A tryptophan, surrounded by loops rich in charged residues, marked the binding site on a predicted Fe-Mo cluster-binding protein of the NifX family from Marinobacterium. A 71-residue minibinder was varied against this target. All structures and binding outcomes described here were computed, not measured.

Target sequence: MSYRVAVASKEGVAVDEHFGHAKHFSIYSVGEAGCSLIEKREVDHYCLGGHGDRSALEKILDTIEDCDAVLVARVGDGPAEKLRKRGVEPVADYPWEEVEPALIAWFSSLVAGEGVA

Starting binder: QSERFRVLRELRAYLLSRGADEDATFALAAALRDGDDAEFERLAREIAAKVPGVRDEIYRKQDEFRRIVAQ

Predicted structure:
């Protein structure tokens, strides 16, 4: 079982962006075998074909709509609720942590919760 | 590399332990990550005005971060 997980990361090194200000997301496959980078997405380039009145928040949400979760340094309550409604779990537990250790820790906590519950 | 993010984690943990606003703390660390000295100074003054006794540690972490990045 693997998950598609977005990480709000300016350089792809650390979980270091506020969700509402994120310009880049690193997209990972995360599972029992570990994690691997699938691609990097730039919010502005991802939504350029949309044209018109799409808000900054809507552009960011569209960029990661296909993901199961998103790791961010910070996220406001409103955006967090919008993420959950789109099936993307917001995770703000790893601010300033390195990306791959954070993803591994997140997956381990997810699996441990399933095992206990 | 990882050393600079350790400094940001330590700065965050310190300021939150002292009761600093979480949004202001994030913005301060982000200004430092980005090398935005004017924004860092503005936020450092704002935080220090609201949270007594944190000024020196804010600037010590700034200096440490800068030394790491300069290597």
């Amino acid at each position: 079982m693997s998950y598609r997980v977005a990480v709000a990361s300016k350089e792809g090194v650390a979980v270091d962006e506020h969700f509402g200000h994120a310009k880049h997301f690193s997209i990972y496959s995360v599972g029992e075998a570990g994690c691997s980078l699938i691609e990097k997405r730039e919010v502005d380039h991802y939504c350029l074909g949309g044209h018109g009145d799409r808000s900054a928040l809507e552009k960011i949400l569209d960029t990661i709509e296909d993901c199961d979760a998103v790791l961010v340094a910070r996220v406001g309550d409103g955006p967090a609720e919008k993420l959950r409604k789109r099936g993307v779990e917001p995770v703000a537990d790893y601010p300033w942590e390195e990306v791959e250790p954070a993803l591994i820790a997140w997956f381990s906590s997810l699996v441990a919760g399933e095992g206990v519950a | 590399q990882s050393e600079r993010f350790r400094v940001l984690r330590e700065l965050r943990a310190y300021l939150l332990s002292r009761g600093a606003d979480e949004d202001a703390t994030f913005a301060l660390a982000a200004a430092l990550r980005d090398g935005d000295d004017a924004e860092f100074e503005r936020l450092a003054r704002e935080i220090a005005a609201k949270v007594p006794g944190v000024r020196d540690e804010i600037y010590r972490k700034q200096d440490e971060f800068r030394r790491i990045v300069a290597q």

Target W96 met F5, L8 and R9 from the binder's first helix, and F26, A29 and R33 from its second. Salt bridges joined binder R4 to target E11, R9 to E97, E22 and D23 to R74, R33 to D16, and D34 to K10. Each variant was made from the current lead, initially this design, and its substitutions were kept only if predicted binding strengthened.

## Variant 1: L16V/A29V

Binder L16, in the first helix, had no steady target contact, whereas A29 rested against target W96. Predicted binding was stronger, and the variant became the current lead. V16 stayed clear of the target, V29 kept the tryptophan contact, and binder R12 gained one. Valine may have filled the space beside the ring better, although an indirect effect of V16 remained possible.

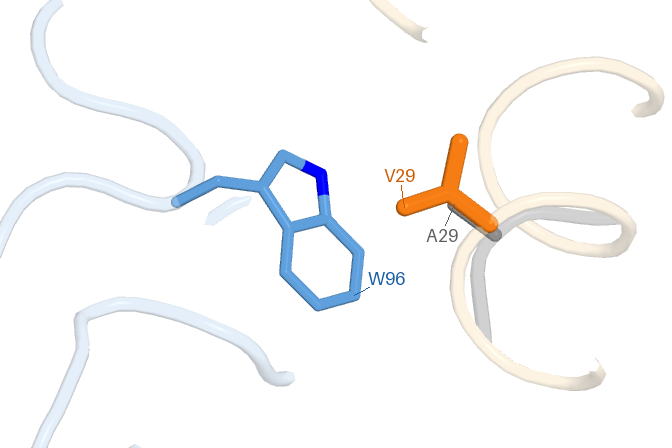
A29V beside target W96, with the old side chain gray, the new one orange and the target blue. Here and below, any dashes link polar atoms that lie close in one sampled model; the text goes by what most predictions agree on, which may be fewer bonds.

## Variant 2: F5R/L8F

Binder F5 lay against target V13, A14 and W96, and L8 also touched W96. The pair made predicted binding much weaker. F8 still met the tryptophan, but R5 left V13 and W96 and paired with target E98, while binder R4 lost its salt bridge. The new charge pair probably could not replace aromatic packing.

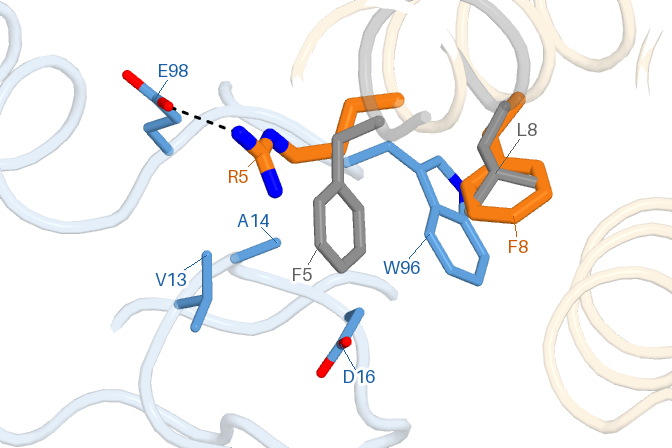
F5R/L8F with target V13, A14, D16, W96 and E98.

## Variant 3: E22A/F26K

In the second helix, E22 paired with target R74, and F26 nestled among target E17, H18, A73, R74 and W96. Binding was predicted to be far weaker. The binder shifted pose, with A22 disengaged and K26 against target V111. Removing an acid and adding a positive charge near R74 plausibly disfavored the original arrangement.

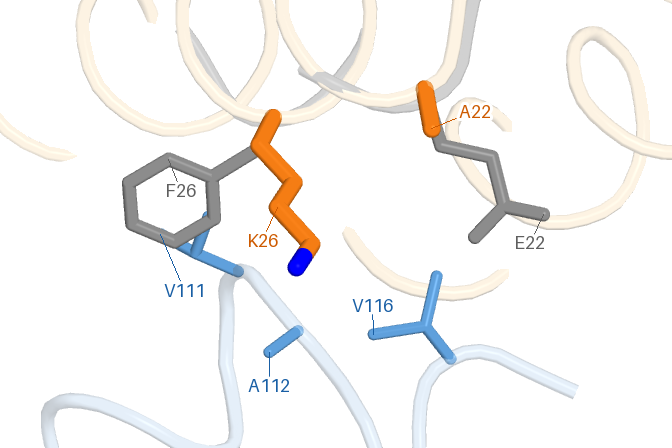
E22A/F26K with target V111, A112 and V116, the old binder superimposed on the new pose.

## Variant 4: F5Y/D34N

Binder F5 covered target V13, A14 and W96, while D34 paired with target K10. Predicted binding was weaker. Y5 preserved the packing and hydrogen-bonded to target D16, but N34 only grazed K10. Losing the salt bridge, or accommodating the hydroxyl, may have cost more than the hydrogen bond returned.

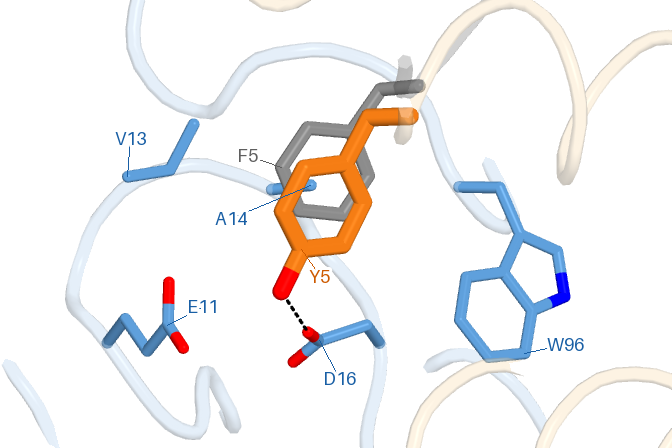
F5Y with target E11, V13, A14, D16 and W96.

## Variant 5: E22T/D34E

The binder acids E22 and D34 paired with target R74 and K10, respectively. Substituting them gave much weaker predicted binding. T22 offered R74 only a hydrogen bond. E34 kept its salt bridge, but binder F5 left target W96 and R33 lost its hydrogen bond to the target D16 backbone, suggesting that the disturbance spread across the interface.

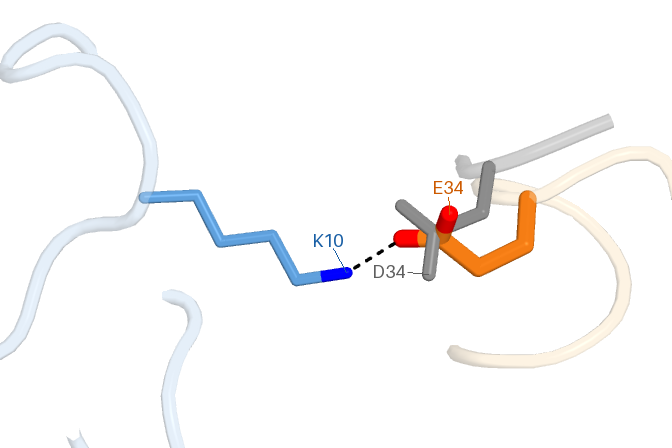
D34E beside target K10.

## Variant 6: F5T/R12I

Along the first helix, F5 touched target V13, A14 and W96, and R12 lay across P95 and W96. Predicted binding came out far weaker. T5 reached only target E98 and I12 only W96, while binder R9 lost its hydrogen bond to the W96 backbone. Both new side chains were probably too short to cover the same surfaces.

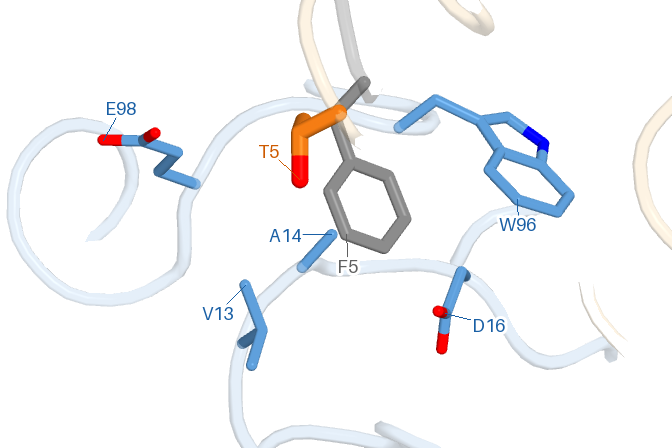
F5T with target V13, A14, D16, W96 and E98.

## Variant 7: F5I/D23W

Binder F5 spanned target V13, A14 and W96, and D23 formed a salt bridge with target R74. The result was much weaker predicted binding. I5 held V13 and A14 but missed W96, and W23 leaned on target H18 and R74. Hydrophobic bulk apparently did not make up for the lost ring contact and charge pair.

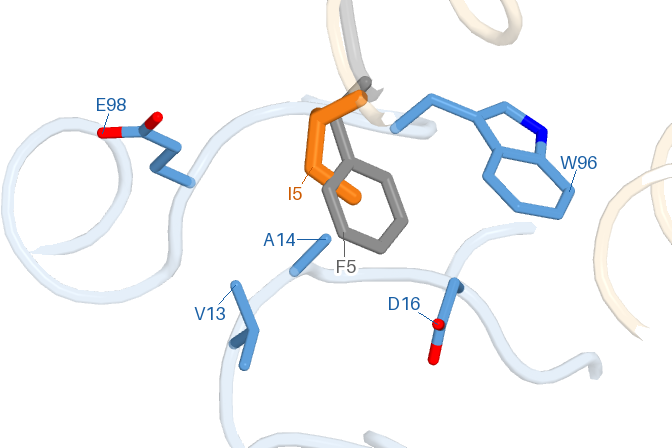
F5I with target V13, A14, D16, W96 and E98.

## Variant 8: R12F/V29I

Binder R12 touched target P95 and W96, and V29 also met W96. Modelled binding became far weaker. Both new residues kept the same partners, so the contacts did not explain the result.

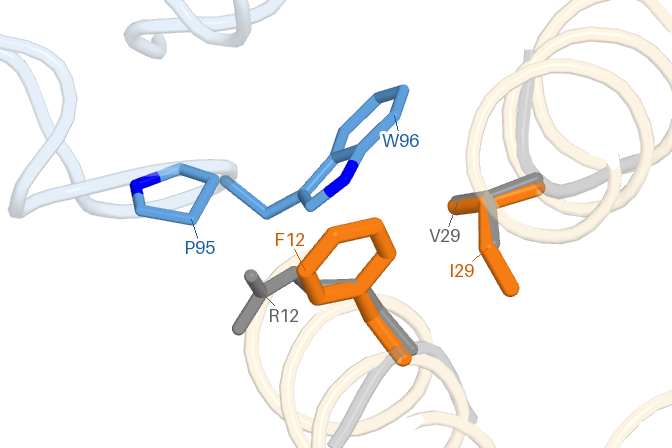
R12F/V29I with target P95 and W96.

## Variant 9: D23E/A30Y

In the second helix, D23 paired with target R74, while A30 just brushed target W96. Predicted binding was much weaker, and the binder could not be placed reliably. Tyrosine may have been too large for the space beside W96, but no dependable contacts were available to check this.

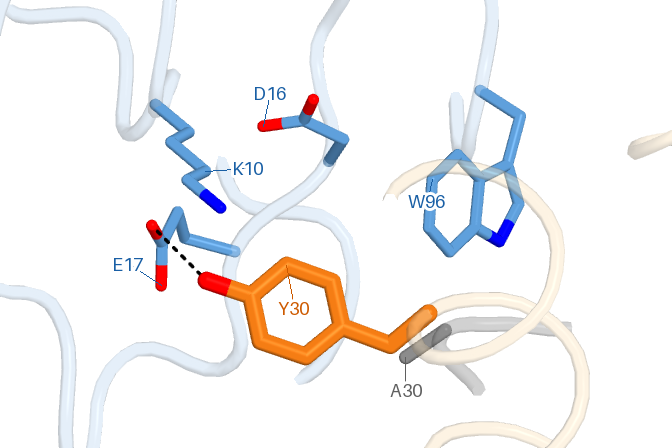
A30Y with target K10, D16, E17 and W96.

## Variant 10: D23Q/R33Y

Binder D23 paired with target R74, while R33 gripped the side chain and backbone of target D16 and lay against W96. Predicted binding proved far weaker. Q23 still touched R74, and Y33 hydrogen-bonded to target E11 and D16, but neither could form a salt bridge. Binder F5 and R12 also left W96, so lost charge pairing and packing probably both contributed.

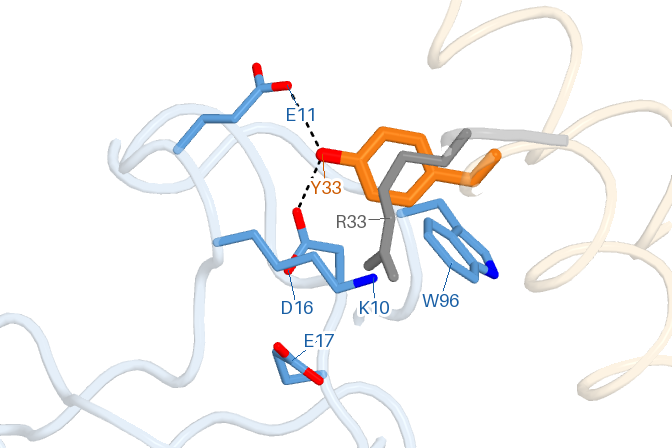
R33Y with target K10, E11, D16, E17 and W96.

## Variant 11: Q1S/V29L

Q1, at the binder's amino terminus, scarcely reached target E98, and V29 sat against target W96. With stronger predicted binding, this variant became the current lead. S1 made no lasting contact, but neighboring S2 hydrogen-bonded to E98, and L29 stayed against W96 as binder R12 left it. The gain could have come from the new hydrogen bond, or from leucine's reach and greater preference for helices.

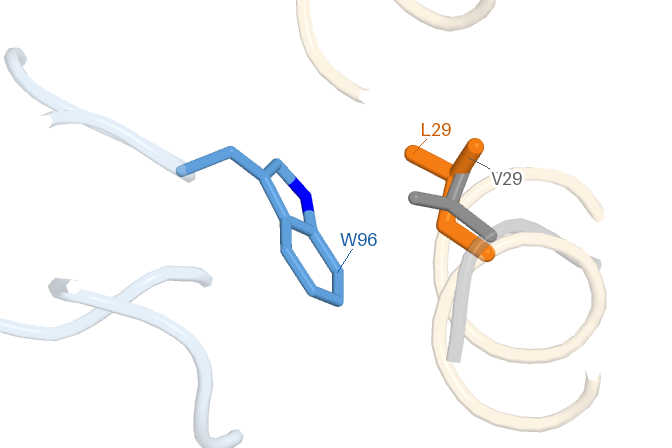
V29L beside target W96.

## Variant 12: L29Q/D34W

Binder L29 bordered target W96, and D34 paired with target K10. Their replacement left predicted binding much weaker, with no trustworthy model of the complex. A polar amide beside the tryptophan and a bulky, uncharged ring beside the lysine may both have been mismatched.

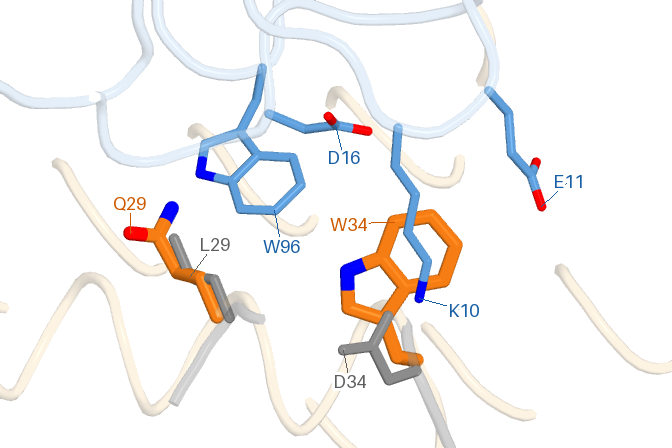
L29Q/D34W with target K10, E11, D16 and W96.

## Variant 13: R33L/D34Y

In the current lead, R33 formed salt bridges with target D16 and E17 despite lying near the like-charged K10, the partner of binder D34. Binding was predicted to be much weaker. L33 touched target D16 and W96, and Y34 hydrogen-bonded to D16, but the salt bridges of both positions were gone. These charged loops seemed to need opposite charges as well as packing.

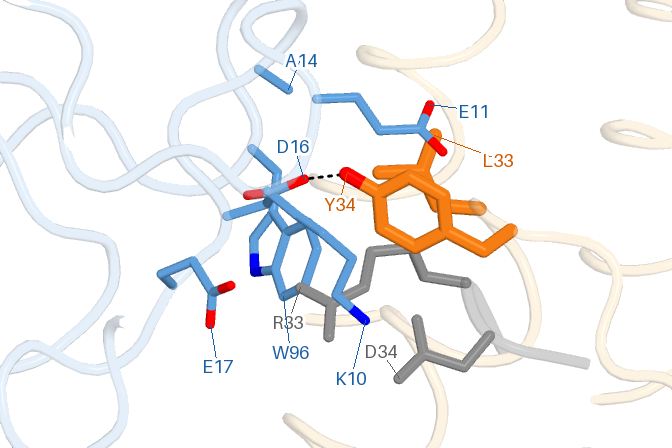
R33L/D34Y with target K10, E11, A14, D16, E17 and W96.

## Variant 14: R33K/D34E

Binder R33 engaged target K10, D16, E17 and W96, and D34 paired with K10. Both charges were conserved, yet predicted binding was far weaker. E34 retained K10 and K33 paired with target E11 and D16, but lysine lacked the W96 contact and the hydrogen bond to the D16 backbone. Arginine's flat guanidinium group may therefore have mattered beyond its charge.

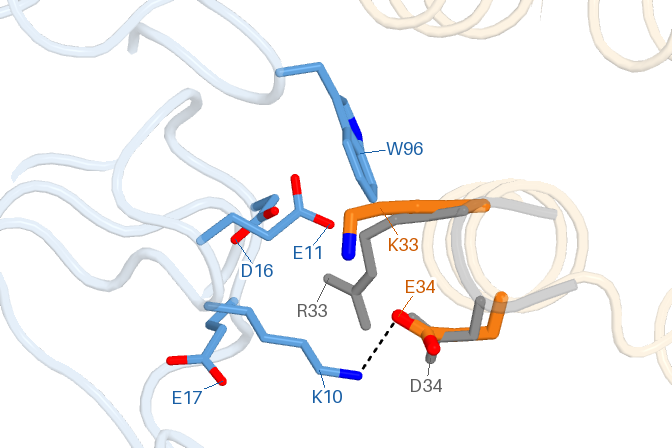
R33K/D34E with target K10, E11, D16, E17 and W96.

## Variant 15: R12Y/A30I

Binder R12 rested on target P95, and A30 made only glancing contact with W96. Much weaker predicted binding followed. Y12 and I30 both met W96, but Y12 missed P95 and binder R33 lost the tryptophan. The added bulk possibly displaced more useful packing.

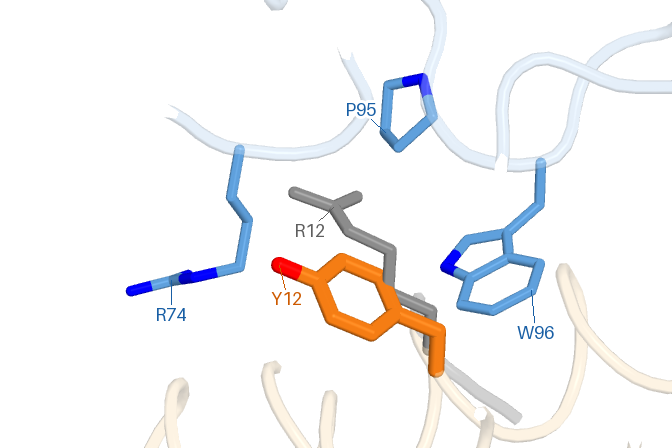
R12Y with target R74, P95 and W96.

## Variant 16: R12K/F26Y

Binder R12 touched target P95, while F26 sat among target D16, E17, H18, A73, R74 and W96. Predicted binding weakened. K12 kept P95, and Y26 retained most of the packing while hydrogen-bonding to the D16 and H18 backbones. The contacts gave no clear explanation, though stripping water from the hydroxyl may have carried a cost.

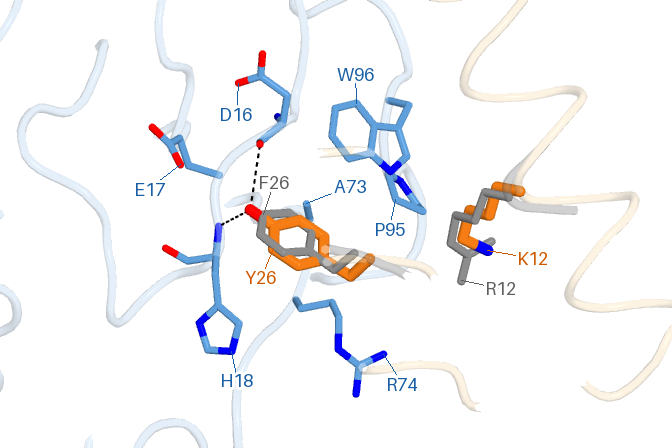
R12K/F26Y with target D16, E17, H18, A73, R74, P95 and W96.

## Variant 17: F26V/D34N

Binder F26 reached across several target loops, and D34 paired with target K10. This variant had far weaker predicted binding. V26 touched only target R74, N34 traded the salt bridge for a hydrogen bond, and binder R33 left target W96. Valine probably left much of the ring's space unfilled.

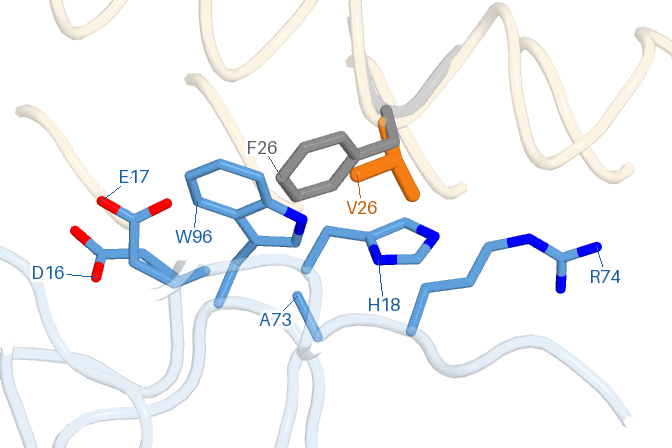
F26V with target D16, E17, H18, A73, R74 and W96.

## Variant 18: F5V/E22M

Binder F5 lay over target V13, A14 and W96, and E22 paired with target R74. Computed binding was much weaker. V5 met only target A14 and E98, M22 hardly reached R74, and binder S2 and R9 lost their hydrogen bonds to the target. A smaller side chain and a missing charge may have loosened both helices.

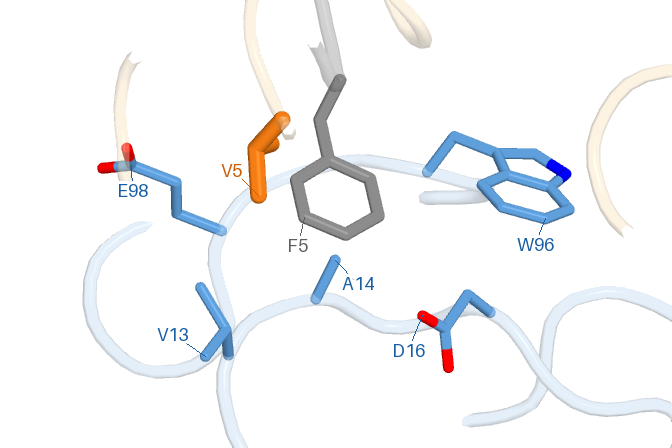
F5V with target V13, A14, D16, W96 and E98.

## Variant 19: R33F/D34P

Binder R33 paired with target D16 and E17, and D34 with target K10. Predicted binding was far weaker. F33 touched target E11 and made a backbone hydrogen bond to K10, while P34 merely skimmed K10 and binder F5 left target W96. Beyond the lost salt bridges, proline may have distorted the helix.

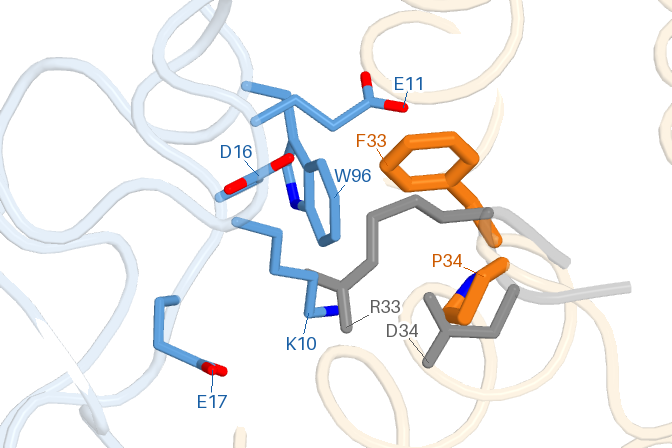
R33F/D34P with target K10, E11, D16, E17 and W96.

## The final design and the target's preferences

The best design was variant 11, carrying Q1S/L16V/A29L relative to the start. Its predicted binding was far stronger than that of the starting design, and its interface was modelled with confidence.

Final binder: SSERFRVLRELRAYLVSRGADEDATFALLAALRDGDDAEFERLAREIAAKVPGVRDEIYRKQDEFRRIVAQ

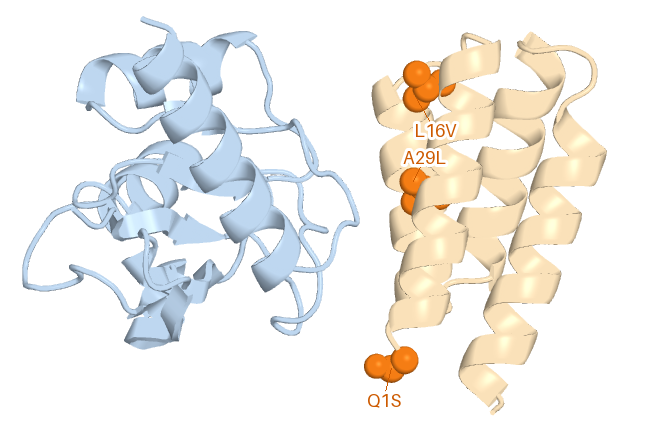
The final complex, with the target pale blue, the binder pale orange and side chains that differ from the start as orange spheres.

Because substitutions always came in pairs, preferences at single positions remained inferences. The predictions favored a binder that enclosed target W96 with phenylalanine at positions 5 and 26, leucine at 29 and a small residue at 30. Around this core, they favored arginine at binder position 33 against target D16 and E17, aspartate at 34 against K10, and acids at 22 and 23 against R74. Binder R12 was best retained beside target P95. Binder S2, R4 and R9 supplied polar contacts to target E98, E11 and E97, but were never varied.

The predictions disfavored variants that removed either phenylalanine ring, neutralized the salt bridges, enlarged position 30 or placed a bulky hydrophobic residue at 12. Even conservative exchanges, such as tyrosine at 5 or 26, isoleucine at 29, lysine at 33 and glutamate at 34, appeared only in variants with weaker predicted binding, suggesting that this site selected for side-chain shape as well as chemistry.